# Shaping a nanobody against a Pseudomonas DUF6392 protein

A proline in a glycine-rich loop was the landmark of the binding site on this target, a DUF6392 family protein from Pseudomonas. Several strands and an acidic loop also contributed. All structures and effects on binding below were a computer model's estimates, presumably sensible but never measured.

Target sequence: MHTKTIETLTRALGHTYTELTTKGEIPKLPLQPLLKGSDNEDLIMSPAIGVEMWFDTEELKLQQIIISLLPTDEGISIYTGTLPEPFSQITDQAKARSVLGEPHQSLSERVIPGSGGKIFGGWDGYYLDQSKQRRVGFRYTKEKAVCAIGFKLTGKSFI

Starting nanobody: DVQLVESGGGLVQPGGSLRLSCAASGRTIRYRTMGWFRQAPGKEREFVVAINYKGNTDDAVSLEGRFTISRDNAKNTVYLQINSLRPEDTAVYYCASISPSRIRFGPFGGDFDYWGQGTLVTVSS

Computed backbone of the complex, before any changes:
């Protein structure tokens, strides 16, 4: 997946699966729940290795895009392609804050409940524009390396 | 939406034991991470213990293993067993849930999105 495709996907937030597939902006892949048989609040497709697109179940609108960069959980595929600027420069928390400034939202390091002691290394979030409709988030390892980048609509359940 | 209702709180003596229940409705807990938190007067809410859908558990280290969570998916219920009760365990105890969609990114670090109203546990002499 090319950098241009990632940029296109971030602009796709809030659009429906049907709109995006009809226009050829994403592949027409089946939407699947995170856990088979769960009472689904979201449906997921992976347009490329290490990239996930999360749609709501009510209108099938794209709510979130997750790019996994480091293996923090079992079975997580890792994105090894290129990232658009400025995200290609942002490899750790210090760099994120140097490039983007103070986060608009932040979470501290803590144990992930129910994970068997896995450490959540914190999270920094930034609005992508003045409308504050879209956000980018950086999840960190205990060592403060960026392990995932997320793009979300502001109105979704988000700290 | 899942609704969570705690029960089983009350007045207990130090050294005693208590079992709290959290009945869920509206959605199954089968695929959810479930947890217990507590808030003592004048203190911030603190994590007690959690259990994921596979049955793996984590507890707050400071509680020295006195708190055990269990789940009964058939009854859509989560339990908290509290042993060797101490006066500092006096608090309102909250049941909470993480929806499956919140497990991956952003607020993944245990941001429980559904909460009960709480049940009061008082430990007195």

Numbering ran sequentially along each chain, following no antibody scheme. Every mutation was made in the binder, on the best design so far, called the parent sequence.

## CDR1 and the target's acidic loop

The first design put arginine in place of Tyr31, which lay against target Leu35, Gly37 and Ser38 and hydrogen-bonded to the Gly37 backbone. With this mutation, the binder was expected to bind less tightly. No reliable pose emerged, but the flat ring probably suited this stretch better than a flexible, charged chain.

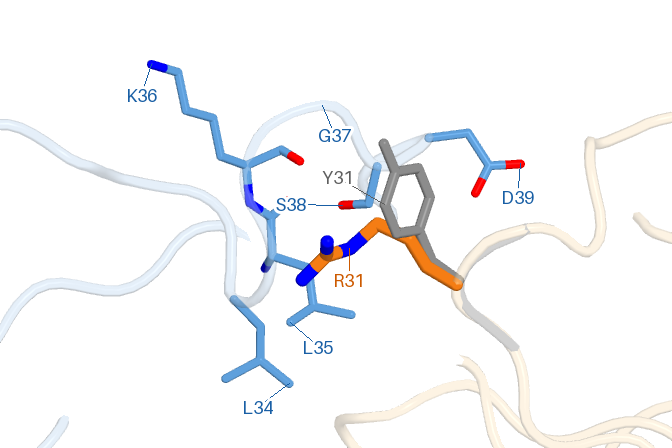
Arginine (orange) in place of Tyr31 (gray), overlaid on the parent's pose beside target Leu35, Gly37 and Ser38 (blue). Dashes in these pictures mark polar contacts in a single prediction; the text follows the consensus of the predictions, so the two can differ.

Next came isoleucine in place of Arg32, which formed a salt bridge with target Glu41, and glutamate in place of Thr33, which grazed target Pro113. The pair was predicted to be a large regression from the parent sequence. The binder could not be placed confidently. Removing a positive charge and adding a negative one near an acidic loop may both have hurt.

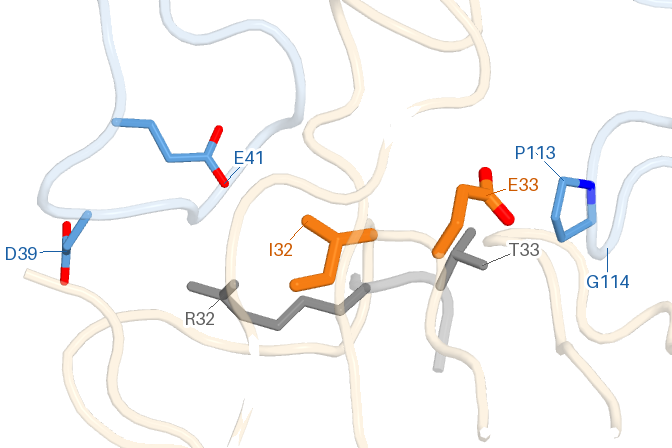
Isoleucine and glutamate in place of Arg32 and Thr33, with target Asp39, Glu41 and Pro113.

Lysine in place of Tyr31, the ring beside target Leu35, was then paired with phenylalanine in place of Ala50, which touched target Pro113. These mutations were expected to weaken binding greatly, so the starting sequence remained the parent. Without a dependable pose, loss of the ring and crowding at the proline were only possible explanations.

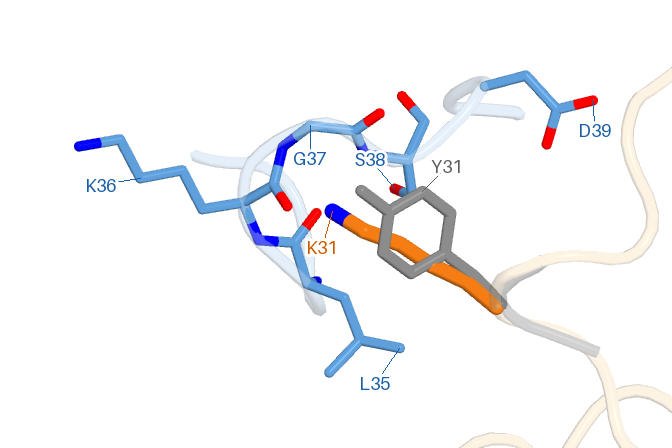
Lysine in place of Tyr31, overlaid on the parent's pose beside target Leu35, Gly37 and Ser38.

## CDR3 and the target's strands

One design combined isoleucine in place of Pro107, methionine in place of Gly110 and glutamate in place of Asp111. Between them, the old residues only brushed target Leu107, Arg110 and Ile159. The predicted effect was much stronger binding, and this became the parent sequence.

The pose shifted. Binder Ile107 settled against target Gly137, Arg139, Ala148 and Ile149, and binder Met110 against target Pro113 and Phe120, while the glutamate found no steady partner. Burying new hydrophobic surface plausibly helped, although no single mutation could be credited.

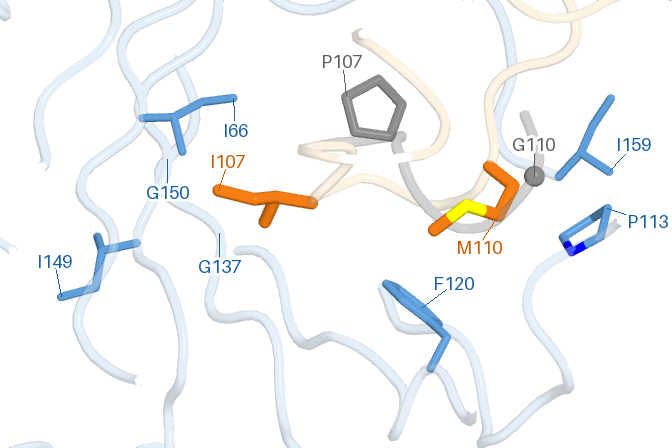
Isoleucine and methionine in place of Pro107 and Gly110, with the old binder overlaid on the new pose near target Pro113, Phe120, Gly137 and Ile149.

The following design had asparagine in place of Asp58, which hydrogen-bonded to the target backbone from Gly114 to Gly116, and glycine in place of Phe105, which contacted target Leu34, Trp54, Ile66 and Ile76. When both were introduced, predicted binding improved, and they were kept. The asparagine retained the bond to target Gly114 and rested on target Val111 and Gly116, while the glycine's backbone bonded to target Gln64. Despite its contacts, the aromatic ring appeared dispensable.

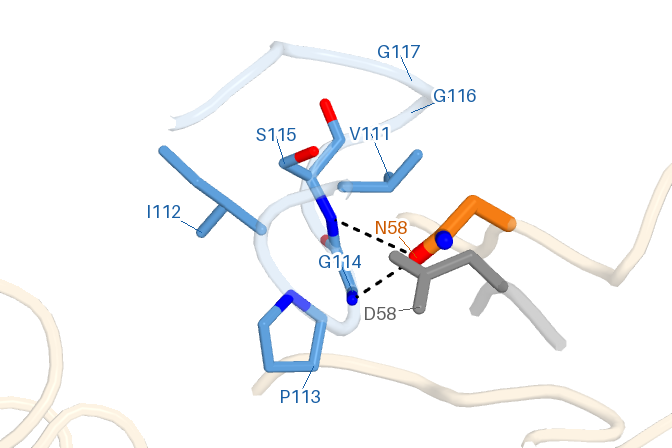
Asparagine in place of Asp58, beside the target loop from Val111 to Gly117.

Tyrosine in place of Arg32, now only skimming target Glu41, accompanied valine in place of Gly105, whose backbone bonded to target Gln64. Modelled binding was about on par with that of the parent sequence, which was retained. The tyrosine hardly reached target Asn40 and Glu41, and the valine nestled against target Trp54, Gln64 and Ile66. New packing may have offset the lost hydrogen bond.

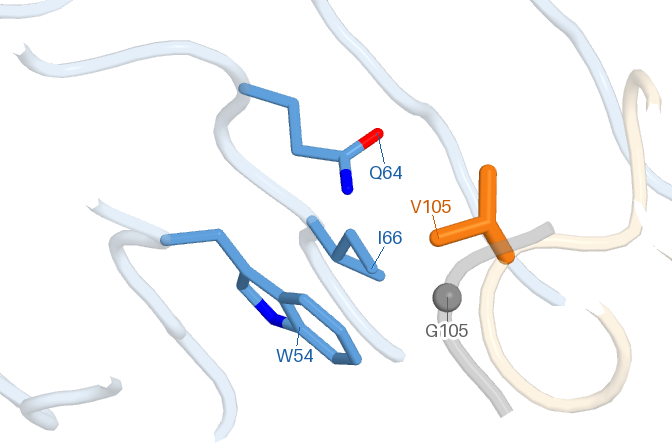
Valine in place of Gly105, with target Trp54, Gln64 and Ile66.

Aspartate was then put in place of Gly106, which had no consistent target contact. With this mutation, the binder was expected to bind more tightly, and it was carried forward. The aspartate formed a salt bridge with target Lys152 and a backbone hydrogen bond to target Arg139, while binder Ile107 gained backbone bonds to target Gln64 and Arg139. The charge pair probably helped seat CDR3 on the strands.

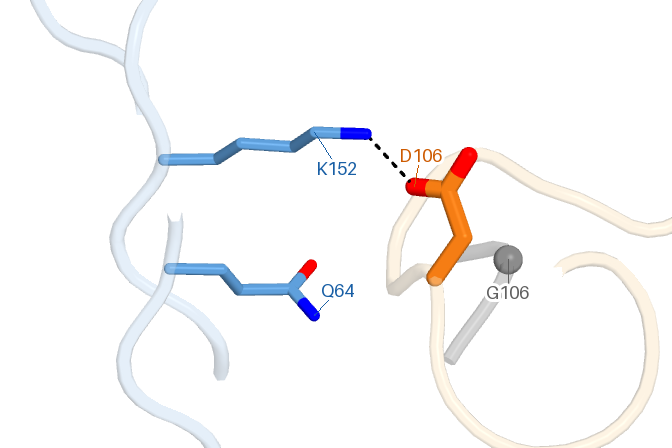
Aspartate in place of Gly106, with target Gln64 and Lys152.

## Around the target's proline loop

Serine in place of Thr28, which grazed target Asp39, came with valine in place of Met110, which lay against target Arg110, Ile112 and Phe120. This design was a predicted regression from the parent sequence. The serine stayed peripheral, and the valine touched target Arg110, Pro113 and Phe120 but missed Ile112. Binder Gly109 also lost its backbone bond to target Trp123, suggesting that the shorter side chain unsettled the loop.

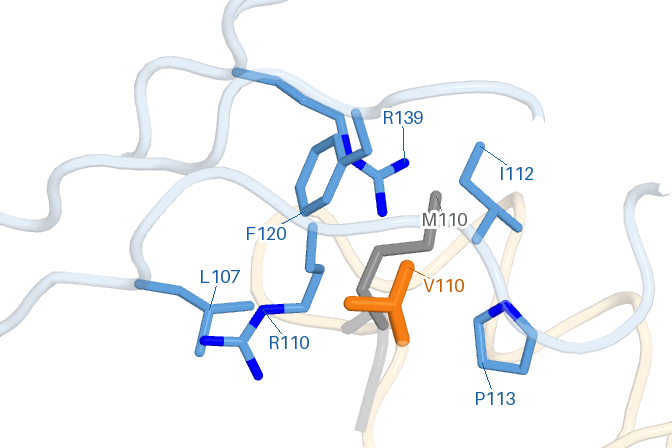
Valine in place of Met110, with target Arg110, Ile112, Pro113 and Phe120.

Isoleucine in place of Met110 altered the same contact on its own. It was expected to weaken binding. The isoleucine reached target Ile112 and Phe120 but not Arg110, and the bond to target Trp123 disappeared again. Methionine's long, unbranched chain apparently fitted where side chains branching near the backbone did less well.

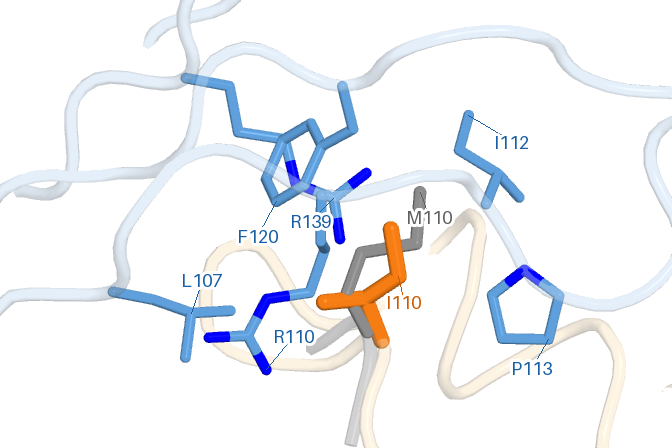
Isoleucine in place of Met110, with target Arg110, Ile112 and Phe120.

Another design had isoleucine in place of Phe112, which rested on target Pro113. The likely effect, as modelled, was weaker binding. The isoleucine made no lasting contact, and binder Arg104 lost its salt bridge to target Glu52. Aromatic rings stack well against proline, and this one may have steadied the rest of CDR3.

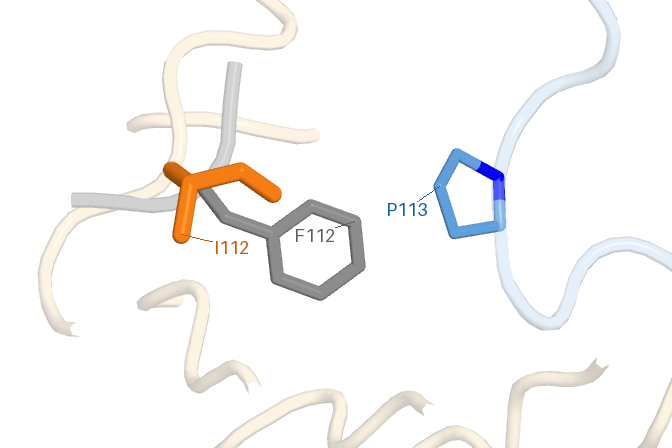
Isoleucine in place of Phe112, with target Pro113.

Arginine in place of Thr33, now against target Pro113, was combined with leucine in place of Pro100, which touched target Leu35. When these entered the parent sequence, predicted binding weakened greatly, and both were dropped. The arginine bonded to the backbone of target Pro113 and the leucine reached target Leu34 and Leu35, but binder Thr57 lost its backbone bond to target Gly116. Extra bulk or the loss of proline's rigidity may have outweighed the new contacts.

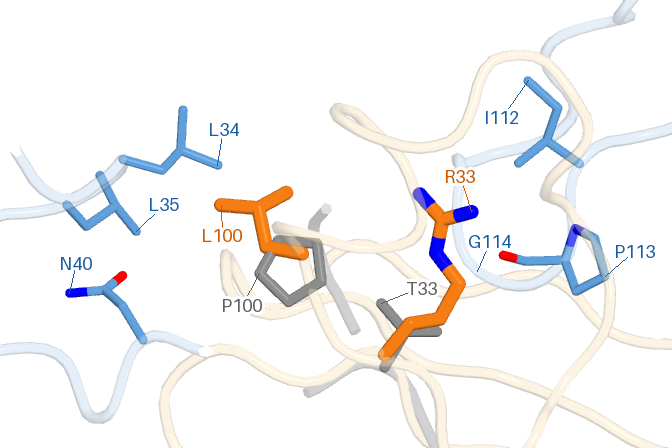
Leucine and arginine in place of Pro100 and Thr33, with target Leu34, Leu35 and Pro113.

## The strands and their flanking loops

Aspartate in place of Asn52, which hydrogen-bonded to the backbone of target Gly114, was paired with proline in place of Ile107, which spanned the strands and bonded through its backbone to target Gln64 and Arg139. Computed binding was worse than that of the parent sequence. The aspartate merely touched target Gly114, and the proline met target Ile66, Gly137 and Gly150 without either backbone bond. Each mutation removed a hydrogen-bond donor, so either could have contributed.

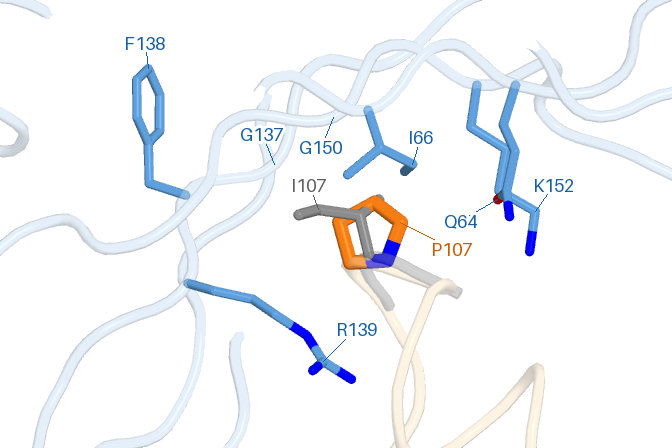
Proline in place of Ile107, with target Gln64, Ile66, Gly137 and Arg139.

Asparagine was next put in place of both Arg27 and Asp106, which formed salt bridges with target Glu41 and Lys152, respectively. With these mutations, the binder was expected to bind less tightly. Binder Asn27 scarcely reached target Asp39, and binder Asn106 only brushed target Gln64 and Arg139. Neutral amides presumably could not replace the charge pairs, although the two losses were not separated.

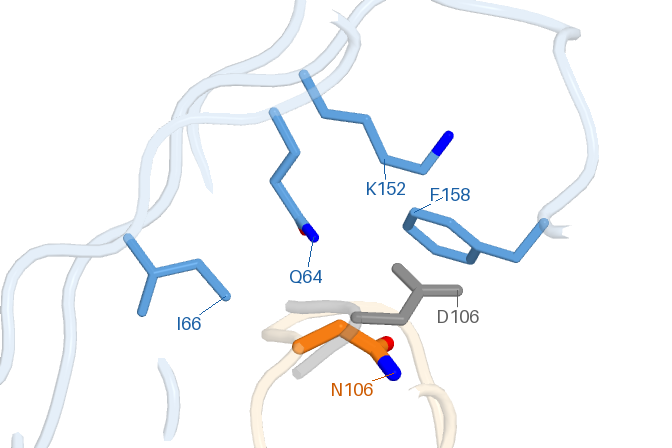
Asparagine in place of Asp106, with target Gln64, Lys152 and Phe158.

Glycine in place of Asn56, which grazed target Gly114, accompanied phenylalanine in place of Tyr114, which grazed target Glu41. This design was a predicted improvement and became the parent sequence. The glycine remained marginal, while the phenylalanine joined binder Arg27 and Ser99 against target Ile159. Removing the hydroxyl may have favored this nonpolar contact, though the glycine could also have helped CDR2 adjust, as binder Thr57 gained a backbone bond to target Gly114.

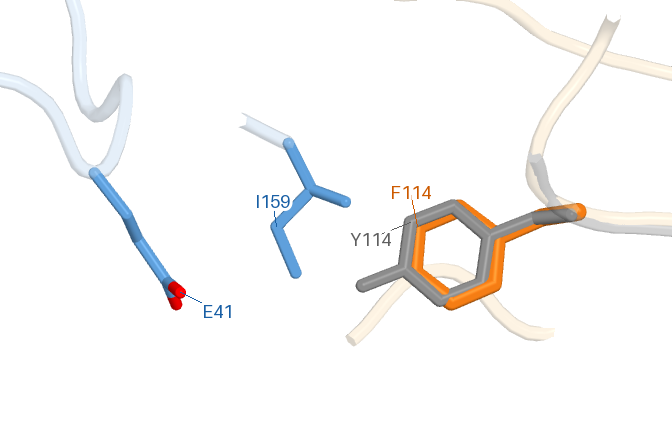
Phenylalanine in place of Tyr114, with target Glu41 and Ile159.

Valine in place of Asn52, the partner of the target's Gly114 backbone, came with glycine in place of Ile103, whose backbone bonded to target Arg139. The pair was expected to weaken binding greatly and was discarded. No trustworthy pose was available to explain this, but valine's side chain could not hydrogen-bond, and glycine may have loosened CDR3.

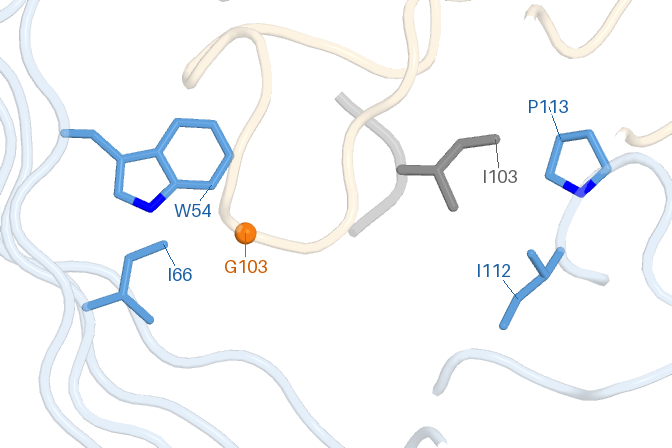
Glycine in place of Ile103, overlaid on the parent's pose near target Trp54, Ile66, Ile112 and Pro113.

## The whole interface

The best design carried Gly56, Asn58, Gly105, Asp106, Ile107, Met110, Glu111 and Phe114. It had a confidently modelled interface and was predicted to bind far better than the starting nanobody.

Final sequence: DVQLVESGGGLVQPGGSLRLSCAASGRTIRYRTMGWFRQAPGKEREFVVAINYKGGTNDAVSLEGRFTISRDNAKNTVYLQINSLRPEDTAVYYCASISPSRIRGDIFGMEFDFWGQGTLVTVSS

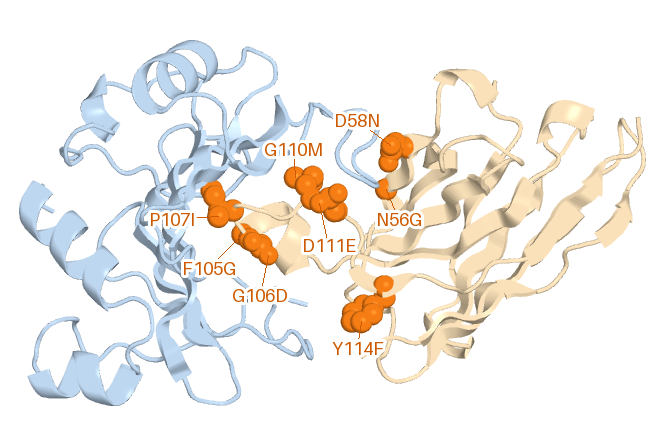
The final complex, with the target pale blue, the binder pale orange and the mutated side chains as orange spheres.

The predictions favored a CDR3 that combined packing and backbone hydrogen bonds along the target's strands. Binder Ile107 and Phe108 supplied hydrophobic bulk, while binder Asp106 and Arg104 complemented the charges of target Lys152 and Glu52. The target's proline loop suited a long, unbranched hydrophobic chain at binder position 110, an aromatic ring at 112, and asparagines at 52 and 58. At the edges, the favored design set binder Tyr31 against target Leu35, binder Arg27 against target Glu41 and binder Phe114 against target Ile159.

Single mutations argued against arginine at binder position 31 and isoleucine at 110 or 112. Paired mutations cautioned, less conclusively, against charge at 33, bulk at 50, leucine at 100, glycine at 103, proline at 107, and losing the amide at 52 or the charges at 27 and 106.